# Side-chain replacements in a minibinder against a DUF1273 family protein

The target was a DUF1273 family protein from Acidobacteriota.

Target sequence: MTINFMNARKSVAIIGSRDVDRQTARGLFEQHLSSLLHQGRTWFLGGAHGIDQWAMEWLLEQNEICWAVVPYTMADAPKWLRPWFEQVERVVELQLPRRKSAYSFRNRYIVDLCEIVIGFRSGKGGGTFSTLRYALRKQKQVHAIPVLMKTDSVTDDLQLRELVER

Starting binder sequence: MSNDDYKYTKEQFEIMKKAFAKWRENLEKSWDEIEKAGGKDEEKQIEEAHEKLWSSFLKLAESLGLSSESLAAILAMMKKN

Here is the predicted structure of the unmutated complex.
């Protein structure tokens, strides 16, 4: 590896696929995020199902500072996200027009405000891949971590890492 | 979060509040026009409209000397209109 988090800005975006179960996600967080904990970072999360939900849960358990970014308001947020609003440091309510593309903008907002973007991609969530490509176009420090199912190919993982690795 | 990353003045807040409201209004108009027109270029046109308008908003914040964290804090404190 070779990405030096000791010199990076402290803001980190976590993005990821919606179809990742809790146990798989938490294993990946322990494997890939543990070395980043307790260094004064602020973690930005979007509040989608899957990776977003499990990362918020795991980071808060680790006493990390988290910001949630929602496209509309806290009142419009999914019910599963509401208990976390009391535990995160801040909630950014973008109050965007009620359009499906508001979620894509919410993801870009998160990426634009962070120096480091860590994505957990299962290979099914097109929104995760689109957001990672945006982060690369914006020259952010991007770390793409594959979520391997039992039938997923290691070759696909290596190819993606070559595209996004710095 | 670090205290210095959240620093902004009342004047900076009011400027960015007005700018964000204008940005949101312009984005909604652009999305309405693109959606009304339809067609297979809709997603690309939405992305281009967003990038153009958002870039201008971020340049304003930069010209005021706001860090990314200060801007995020301002947005977290905003009320609609």
């Amino acid at each position: 590896m070779t990405i030096n988090f000791m010199n990076a800005r402290k803001s980190v975006a976590i993005i990821g696929s919606r179809d990742v179960d809790r146990q798989t996600a938490r294993g990946l967080f322990e494997q890939h995020l543990s070395s980043l904990l307790h260094q004064g970072r602020t973690w930005f999360l979007g509040g989608a199902h899957g990776i977003d939900q499990w990362a918020m849960e795991w980071l808060l358990e680790q006493n990390e500072i988290c910001w949630a970014v929602v496209p509309y308001t806290m009142a419009d947020a999914p019910k599963w996200l509401r208990p976390w609003f009391e535990q995160v440091e801040r909630v950014v309510e973008l109050q965007l027009p009620r359009r499906k593309s508001a979620y894509s903008f919410r993801n870009r907002y998160i990426v634009d405000l962070c120096e480091i973007v860590i994505g957990f991609r299962s290979g099914k969530g097109g929104g995760t891949f689109s957001t990672l490509r945006y982060a690369l176009r914006k020259q952010k420090q991007v770390h793409a971590i594959p979520v391997l199912m039992k039938t997923d190919s290691v070759t696909d993982d290596l190819q993606l890492r070559e595209l996004v690795e710095r | 979060m670090s205290n210095d990353d959240y620093k902004y003045t009342k004047e900076q807040f009011e400027i960015m509040k007005k700018a964000f409201a204008k940005w949101r209004e312009n984005l909604e108009k652009s999305w309405d026009e693109i959606e009304k027109a339809g067609g297979k270029d809709e997603e690309k046109q939405i992305e281009e409209a967003h990038e153009k308008l958002w870039s201008s908003f971020l340049k304003l914040a930069e010209s005021l000397g706001l860090s990314s964290e200060s801007l995020a804090a301002i947005l977290a404190m905003m009320k609609k209109n």

All structures and effects on binding were computed from a model of the interface, and none was measured.

## 1. p.Ala73Ser

Binder Ala73, in helix 3, grazed target Trp67 and Arg90. With serine there, predicted affinity showed no real departure from the starting design. Ser73 formed a hydrogen bond to target Arg90, which may only have repaid the cost of displacing water. The starting sequence remained the working design.

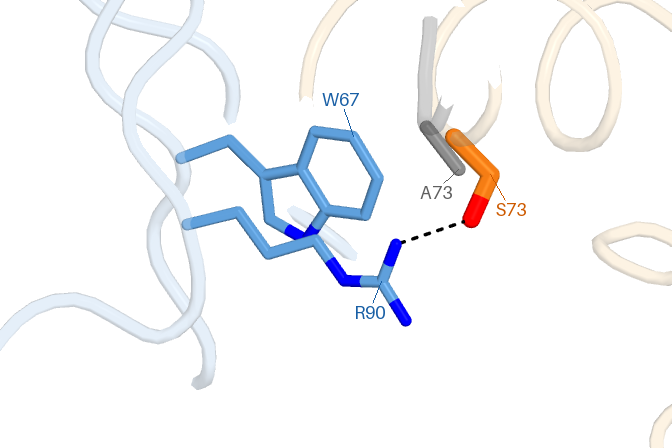
Binder p.Ala73Ser beside target Trp67 and Arg90, with the old side chain gray, the new one orange and target residues blue. Here and below, any dashes link polar atoms that lie close in one sampled model; the text goes by what most predictions agree on, which may be fewer bonds.

## 2. p.Glu47Asp

Binder Glu47, in helix 2, formed a salt bridge with target Arg108. The aspartate mutant was predicted to bind about as strongly as the working design. The shorter acid kept the bridge, suggesting that either length could reach. The replacement was not retained.

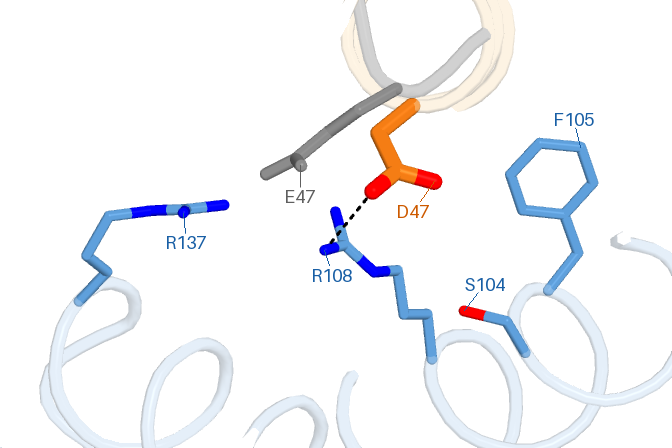
Binder p.Glu47Asp with target Ser104, Phe105, Arg108 and Arg137.

## 3. p.Leu75Ile

Binder Leu75, in helix 3, rested against target Tyr109. The computed affinity conferred by isoleucine roughly equalled that of the working design. Ile75 touched target Val92 as well as Tyr109, and the binder shifted on the target. The interface apparently accommodated different branching without net benefit, and leucine stayed.

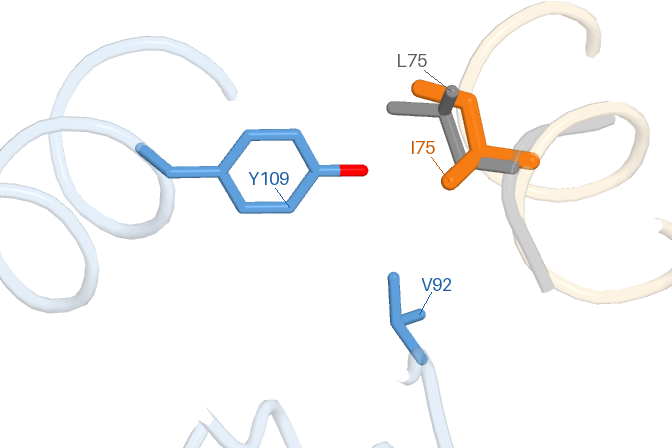
Binder p.Leu75Ile with target Val92 and Tyr109.

## 4. p.Trp31Leu

Binder Trp31, in helix 1, lay against Pro97 and Arg99 in a target loop. In the model, the leucine form performed far better than the working design.

Leu31 kept both partners. Elsewhere, binder Trp23 gained packing against target Tyr109, binder His50 gained a hydrogen bond to that tyrosine, and binder Leu75 lost contact with it. Binder Trp54 also added packing against target Asp112. The smaller side chain probably fitted the loop better and let neighbouring residues settle. This mutant became the working design.

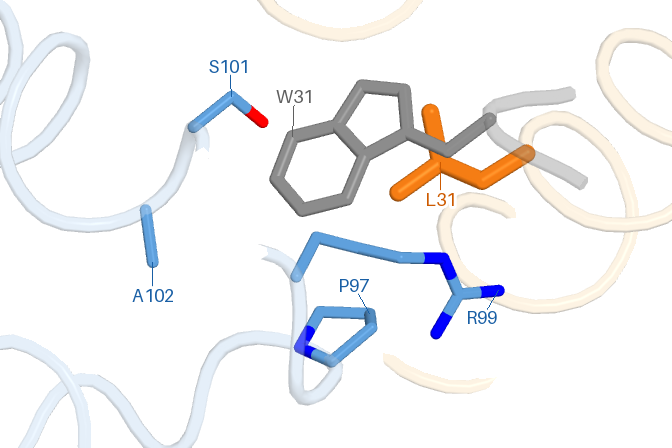
Binder p.Trp31Leu with target Pro97, Arg99, Ser101 and Ala102.

## 5. p.Ala73Trp

Binder Ala73 made only glancing contact with target Trp67 and Arg90. Tryptophan reduced predicted target engagement relative to the working design. The indole packed against target Trp67, Glu89 and Arg90, but the backbone of binder Met78 lost a hydrogen bond to target Gln95. The added bulk may have displaced the end of helix 3. Alanine was kept.

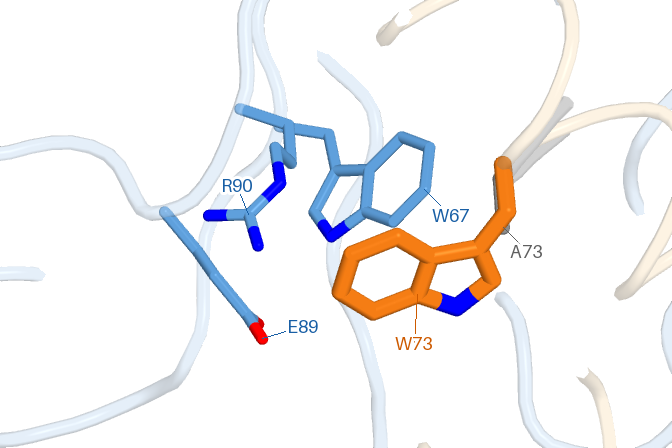
Binder p.Ala73Trp with target Trp67, Glu89 and Arg90.

## 6. p.Phe20Tyr

Binder Phe20, in helix 1, packed against target Leu94. Checked in silico, tyrosine looked like a downgrade from the working design.

Tyr20 hydrogen-bonded to the backbone of target Leu94. Binder Trp23 and His50 lost their interactions with target Tyr109, and binder Glu47 left target Phe105. Binder Leu27, Ser68 and Leu75 gained contacts with target Phe105, Leu113 and Tyr109, respectively. Accommodating the hydroxyl seemingly forced a less favorable arrangement, and the mutant was set aside.

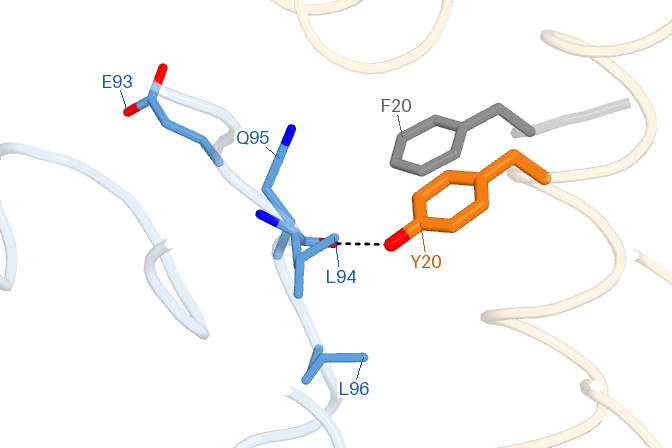
Binder p.Phe20Tyr with target Glu93, Leu94, Gln95 and Leu96.

## 7. p.Leu31Ser

Binder Leu31 sat against target Pro97 and Arg99. With serine, predicted affinity declined steeply from the working design. Ser31 touched only the arginine, and binder His50 lost its hydrogen bond to target Tyr109, although binder Ser68 gained contact with target Leu113. Serine was probably too small and polar to cover the proline ring. Leucine was retained.

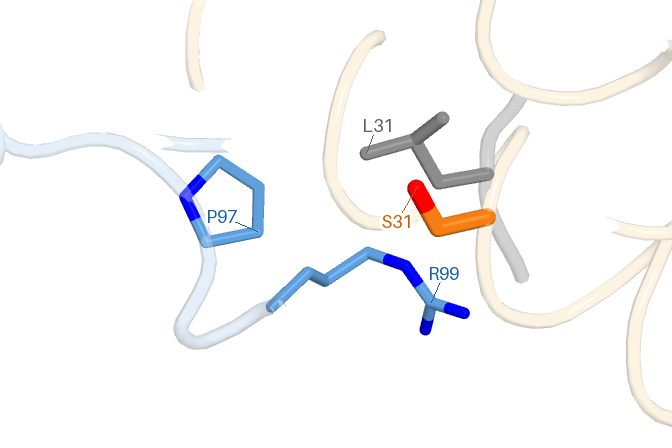
Binder p.Leu31Ser with target Pro97 and Arg99.

## 8. p.Leu31Tyr

Binder Leu31, the partner of target Pro97 and Arg99, was next replaced with tyrosine. This mutant was predicted to bind far less strongly than the working design and was dropped.

Tyr31 kept both partners, and binder His50 and Ser68 gained packing against target Tyr109 and Leu113, respectively. However, binder Met78 lost its backbone bond to target Gln95. Together with tryptophan and serine, the result suggested that this site suited a medium aliphatic side chain, with aromatic rings too bulky or rigid.

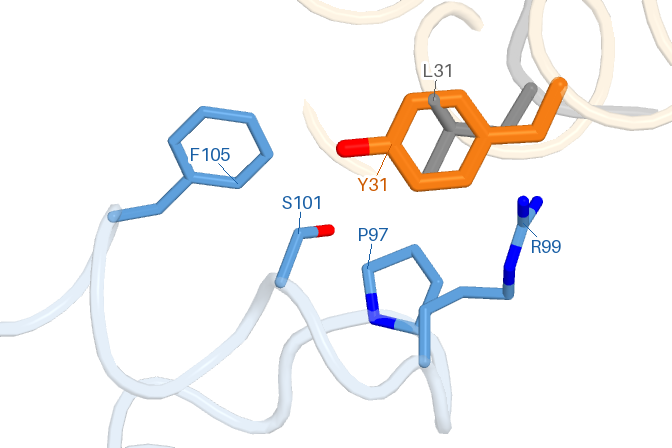
Binder p.Leu31Tyr with target Pro97, Arg99, Ser101 and Phe105.

## 9. p.Glu51Tyr

Binder Glu51, in helix 2, formed salt bridges with target Arg137 and Lys138 and packed against the lysine. The modelled affinity conferred by tyrosine trailed that of the working design. Tyr51 only brushed target Tyr134 and Lys138, and the bond between binder Met78 and target Gln95 disappeared. Removing an acid from this basic patch was the likely cost. Glutamate stayed.

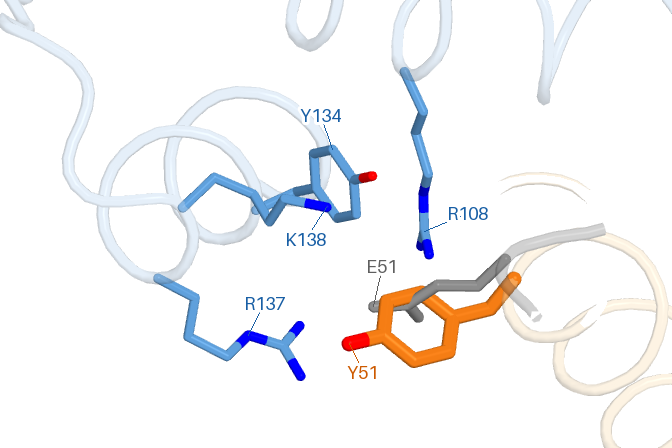
Binder p.Glu51Tyr with target Arg108, Tyr134, Arg137 and Lys138.

## 10. p.Leu58Arg

Binder Leu58, in helix 2, leaned on target Asp112. The arginine form was predicted to perform far worse than the working design and was not kept.

Despite its opposite charge, Arg58 scarcely contacted the aspartate. Binder Leu71 and Leu75 left target Leu113 while binder Ala72 moved onto it, and binder Met78 lost its bond to target Gln95. The long, charged side chain may have disturbed the seating of helix 3.

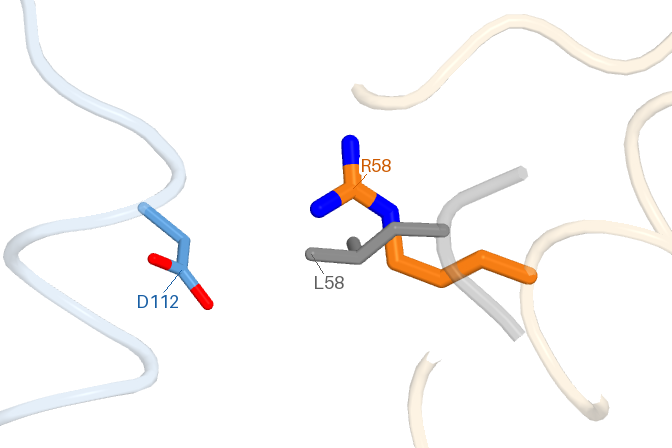
Binder p.Leu58Arg with target Asp112.

## 11. p.Glu51Asp

Binder Glu51 paired with target Arg137 and Lys138. With aspartate, computed target engagement was comparable to that of the working design. Asp51 kept both salt bridges without packing against the lysine. Set beside the tyrosine mutant, this implied that charge mattered more than length here. The working design was unchanged.

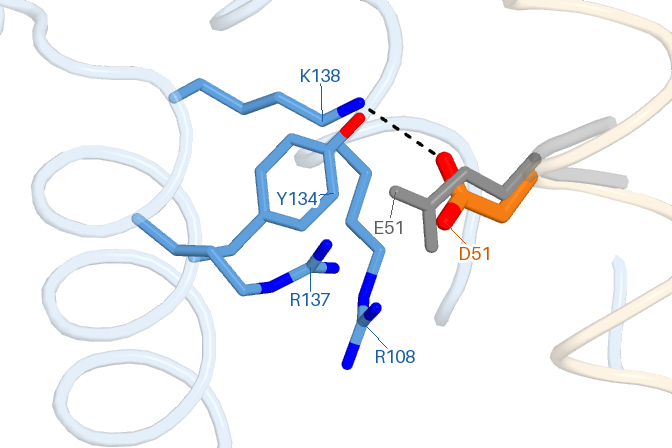
Binder p.Glu51Asp with target Arg108, Tyr134, Arg137 and Lys138.

## 12. p.Lys80Asn

Binder Lys80, in the C-terminal loop, touched target Thr73 and lay near the like charge of target Arg98. Evaluated in silico, asparagine looked neutral against the working design. Asn80 rested against target Gln95 instead. Removing the repulsion brought no evident gain, perhaps because this chain end contributed little. Lysine was kept.

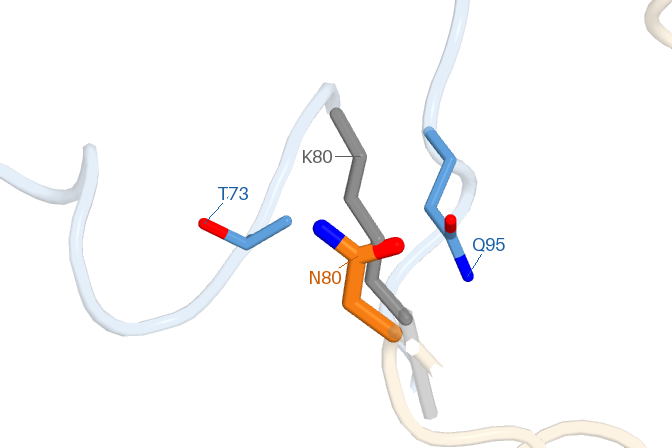
Binder p.Lys80Asn with target Thr73 and Gln95.

## 13. p.His50Ser

Binder His50, in helix 2, packed against target Phe105 and hydrogen-bonded to target Tyr109. With serine, predicted affinity fell far below that of the working design.

Ser50 preserved both interactions, so its own contacts did not explain the decline. Binder Glu47, Leu75 and Met78 lost their respective contacts with target Phe105, Leu113 and Gln95, possibly because the imidazole ring had supported the wider interface. Histidine was retained.

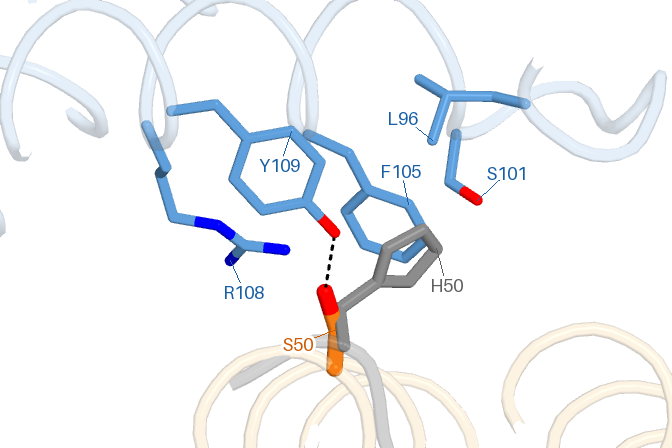
Binder p.His50Ser with target Leu96, Ser101, Phe105, Arg108 and Tyr109.

## 14. p.Glu35Asp

Binder Glu35, in helix 1, lay along target Arg99 and formed a salt bridge with it. The aspartate mutant was predicted to bind much less strongly than the working design and was discarded.

Asp35 kept the bridge but not the packing. Binder Glu47, Leu75 and Met78 again lost contact with target Phe105, Leu113 and Gln95. Binder Ser68 and Ala72 moved onto target Leu113, and binder Glu69 approached the like charge of target Glu115. Reaching the arginine with a shorter acid may have pulled the binder out of position.

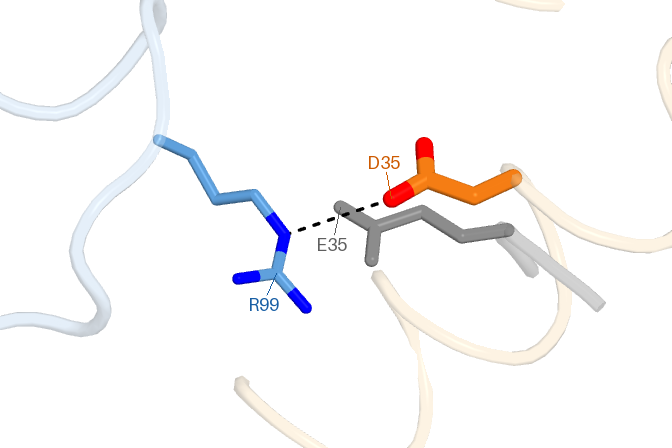
Binder p.Glu35Asp with target Arg99.

## 15. p.Glu69Met

Binder Glu69, in helix 3, made marginal contact with target Lys10, Ser11 and Thr42. The predicted affinity conferred by methionine exceeded that of the working design.

Met69 packed against Thr42, Phe44 and Trp67 on the target's strands, and binder Tyr6 gained contact with target Arg90. A flexible, nonpolar side chain probably suited this largely aromatic surface better than a carboxylate did. The mutant became the working design, now carrying p.Trp31Leu+p.Glu69Met.

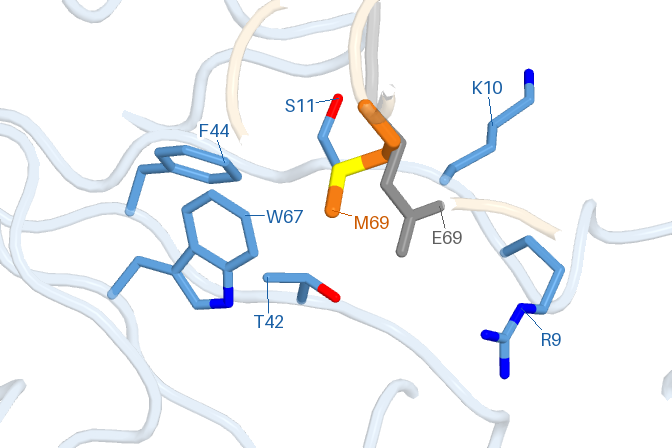
Binder p.Glu69Met with target Arg9, Lys10, Ser11, Thr42, Phe44 and Trp67.

## 16. p.Ser63Lys

Binder Ser63, in helix 2, had no persistent contact with the target. In the model, the lysine form performed on a par with the working design. Lys63 likewise found no stable partner, although binder Lys80 gained contact with target Thr73. The position appeared to lie outside the interface, and serine stayed.

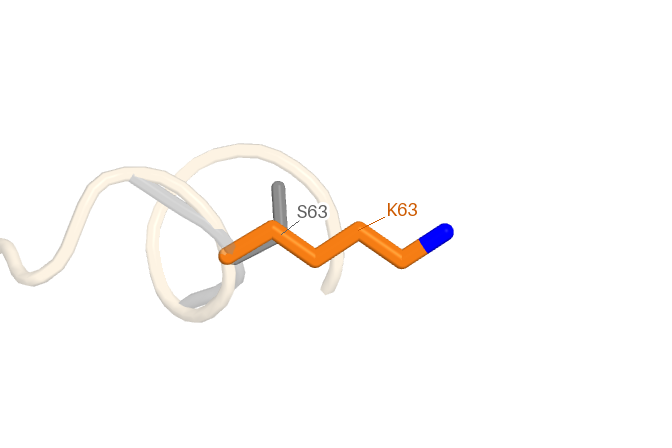
Binder p.Ser63Lys, with no target residue near enough to be drawn.

## 17. p.His50Leu

Binder His50 combined packing against target Phe105 with a hydrogen bond to target Tyr109. Leucine sharply reduced predicted target engagement relative to the working design and was not adopted.

Leu50 kept the packing but could not form the bond. Binder Trp23 moved from target Tyr109 to Phe105, where binder Trp54 also gained contact and binder Ile46 lost it. Binder Glu51 gained a salt bridge to target Arg108, and binder Tyr6 left target Arg90. Given the serine result, the site seemed to require both the bulk and the polarity of histidine.

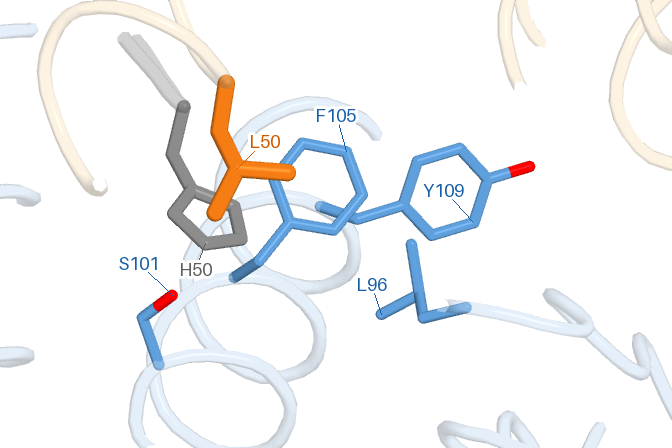
Binder p.His50Leu with target Leu96, Ser101, Phe105 and Tyr109.

## 18. p.Leu75Trp

In the working design, binder Leu75 rested against target Leu113. Checked in silico, tryptophan looked like a large downgrade. Trp75 lay against target Val92 and Leu94 instead, and binder Glu51 lost its packing against target Lys138. Since isoleucine had been tolerated in the starting background, excess size was a plausible cause. Leucine was kept.

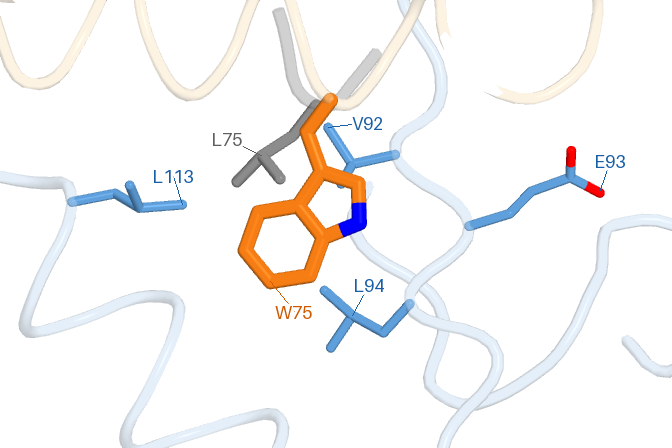
Binder p.Leu75Trp with target Val92, Glu93, Leu94 and Leu113.

## Final design and target preferences

The best design in the series carried p.Trp31Leu+p.Glu69Met. It was predicted to bind far better than the starting design, and its interface was modelled with confidence.

Final binder sequence: MSNDDYKYTKEQFEIMKKAFAKWRENLEKSLDEIEKAGGKDEEKQIEEAHEKLWSSFLKLAESLGLSSMSLAAILAMMKKN

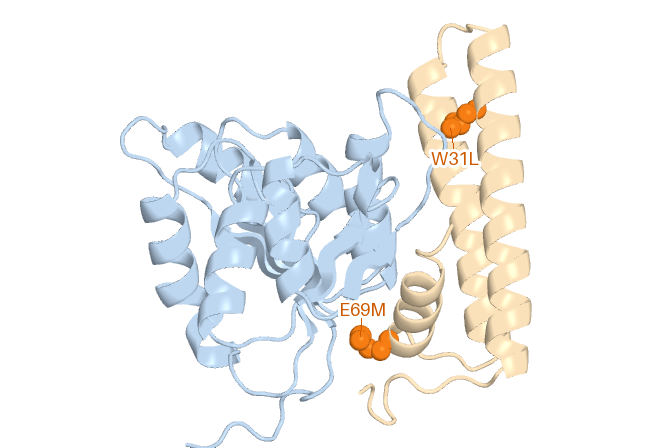
The final complex, with the target pale blue, the binder pale orange and the side chains of p.Trp31Leu+p.Glu69Met as orange spheres.

On binder helix 1, the predictions favored leucine at position 31 against target Pro97 and Arg99, the full length of glutamate at 35 for that arginine, and phenylalanine over tyrosine at 20 against target Leu94.

On binder helix 2, they favored histidine at 50 to engage target Phe105 and Tyr109, and leucine over arginine at 58 beside target Asp112. Either acid served at binder positions 47 and 51, opposite target Arg108, Arg137 and Lys138. Binder Trp23 and Trp54 also packed against target Tyr109 but were never varied.

On binder helix 3, the predictions favored methionine at 69 against target Thr42, Phe44 and Trp67, a small residue at 73, and a medium aliphatic residue at 75 near target Leu113.

They argued against aromatic bulk at binder positions 31, 73 and 75, serine at 31 or 50, leucine at 50, a shorter acid at 35, and tyrosine in place of the acid at 51. New contacts alone were a poor guide to predicted affinity, as several mutants gained them while losing the hydrogen bond from binder His50 to target Tyr109 or from binder Met78 to target Gln95.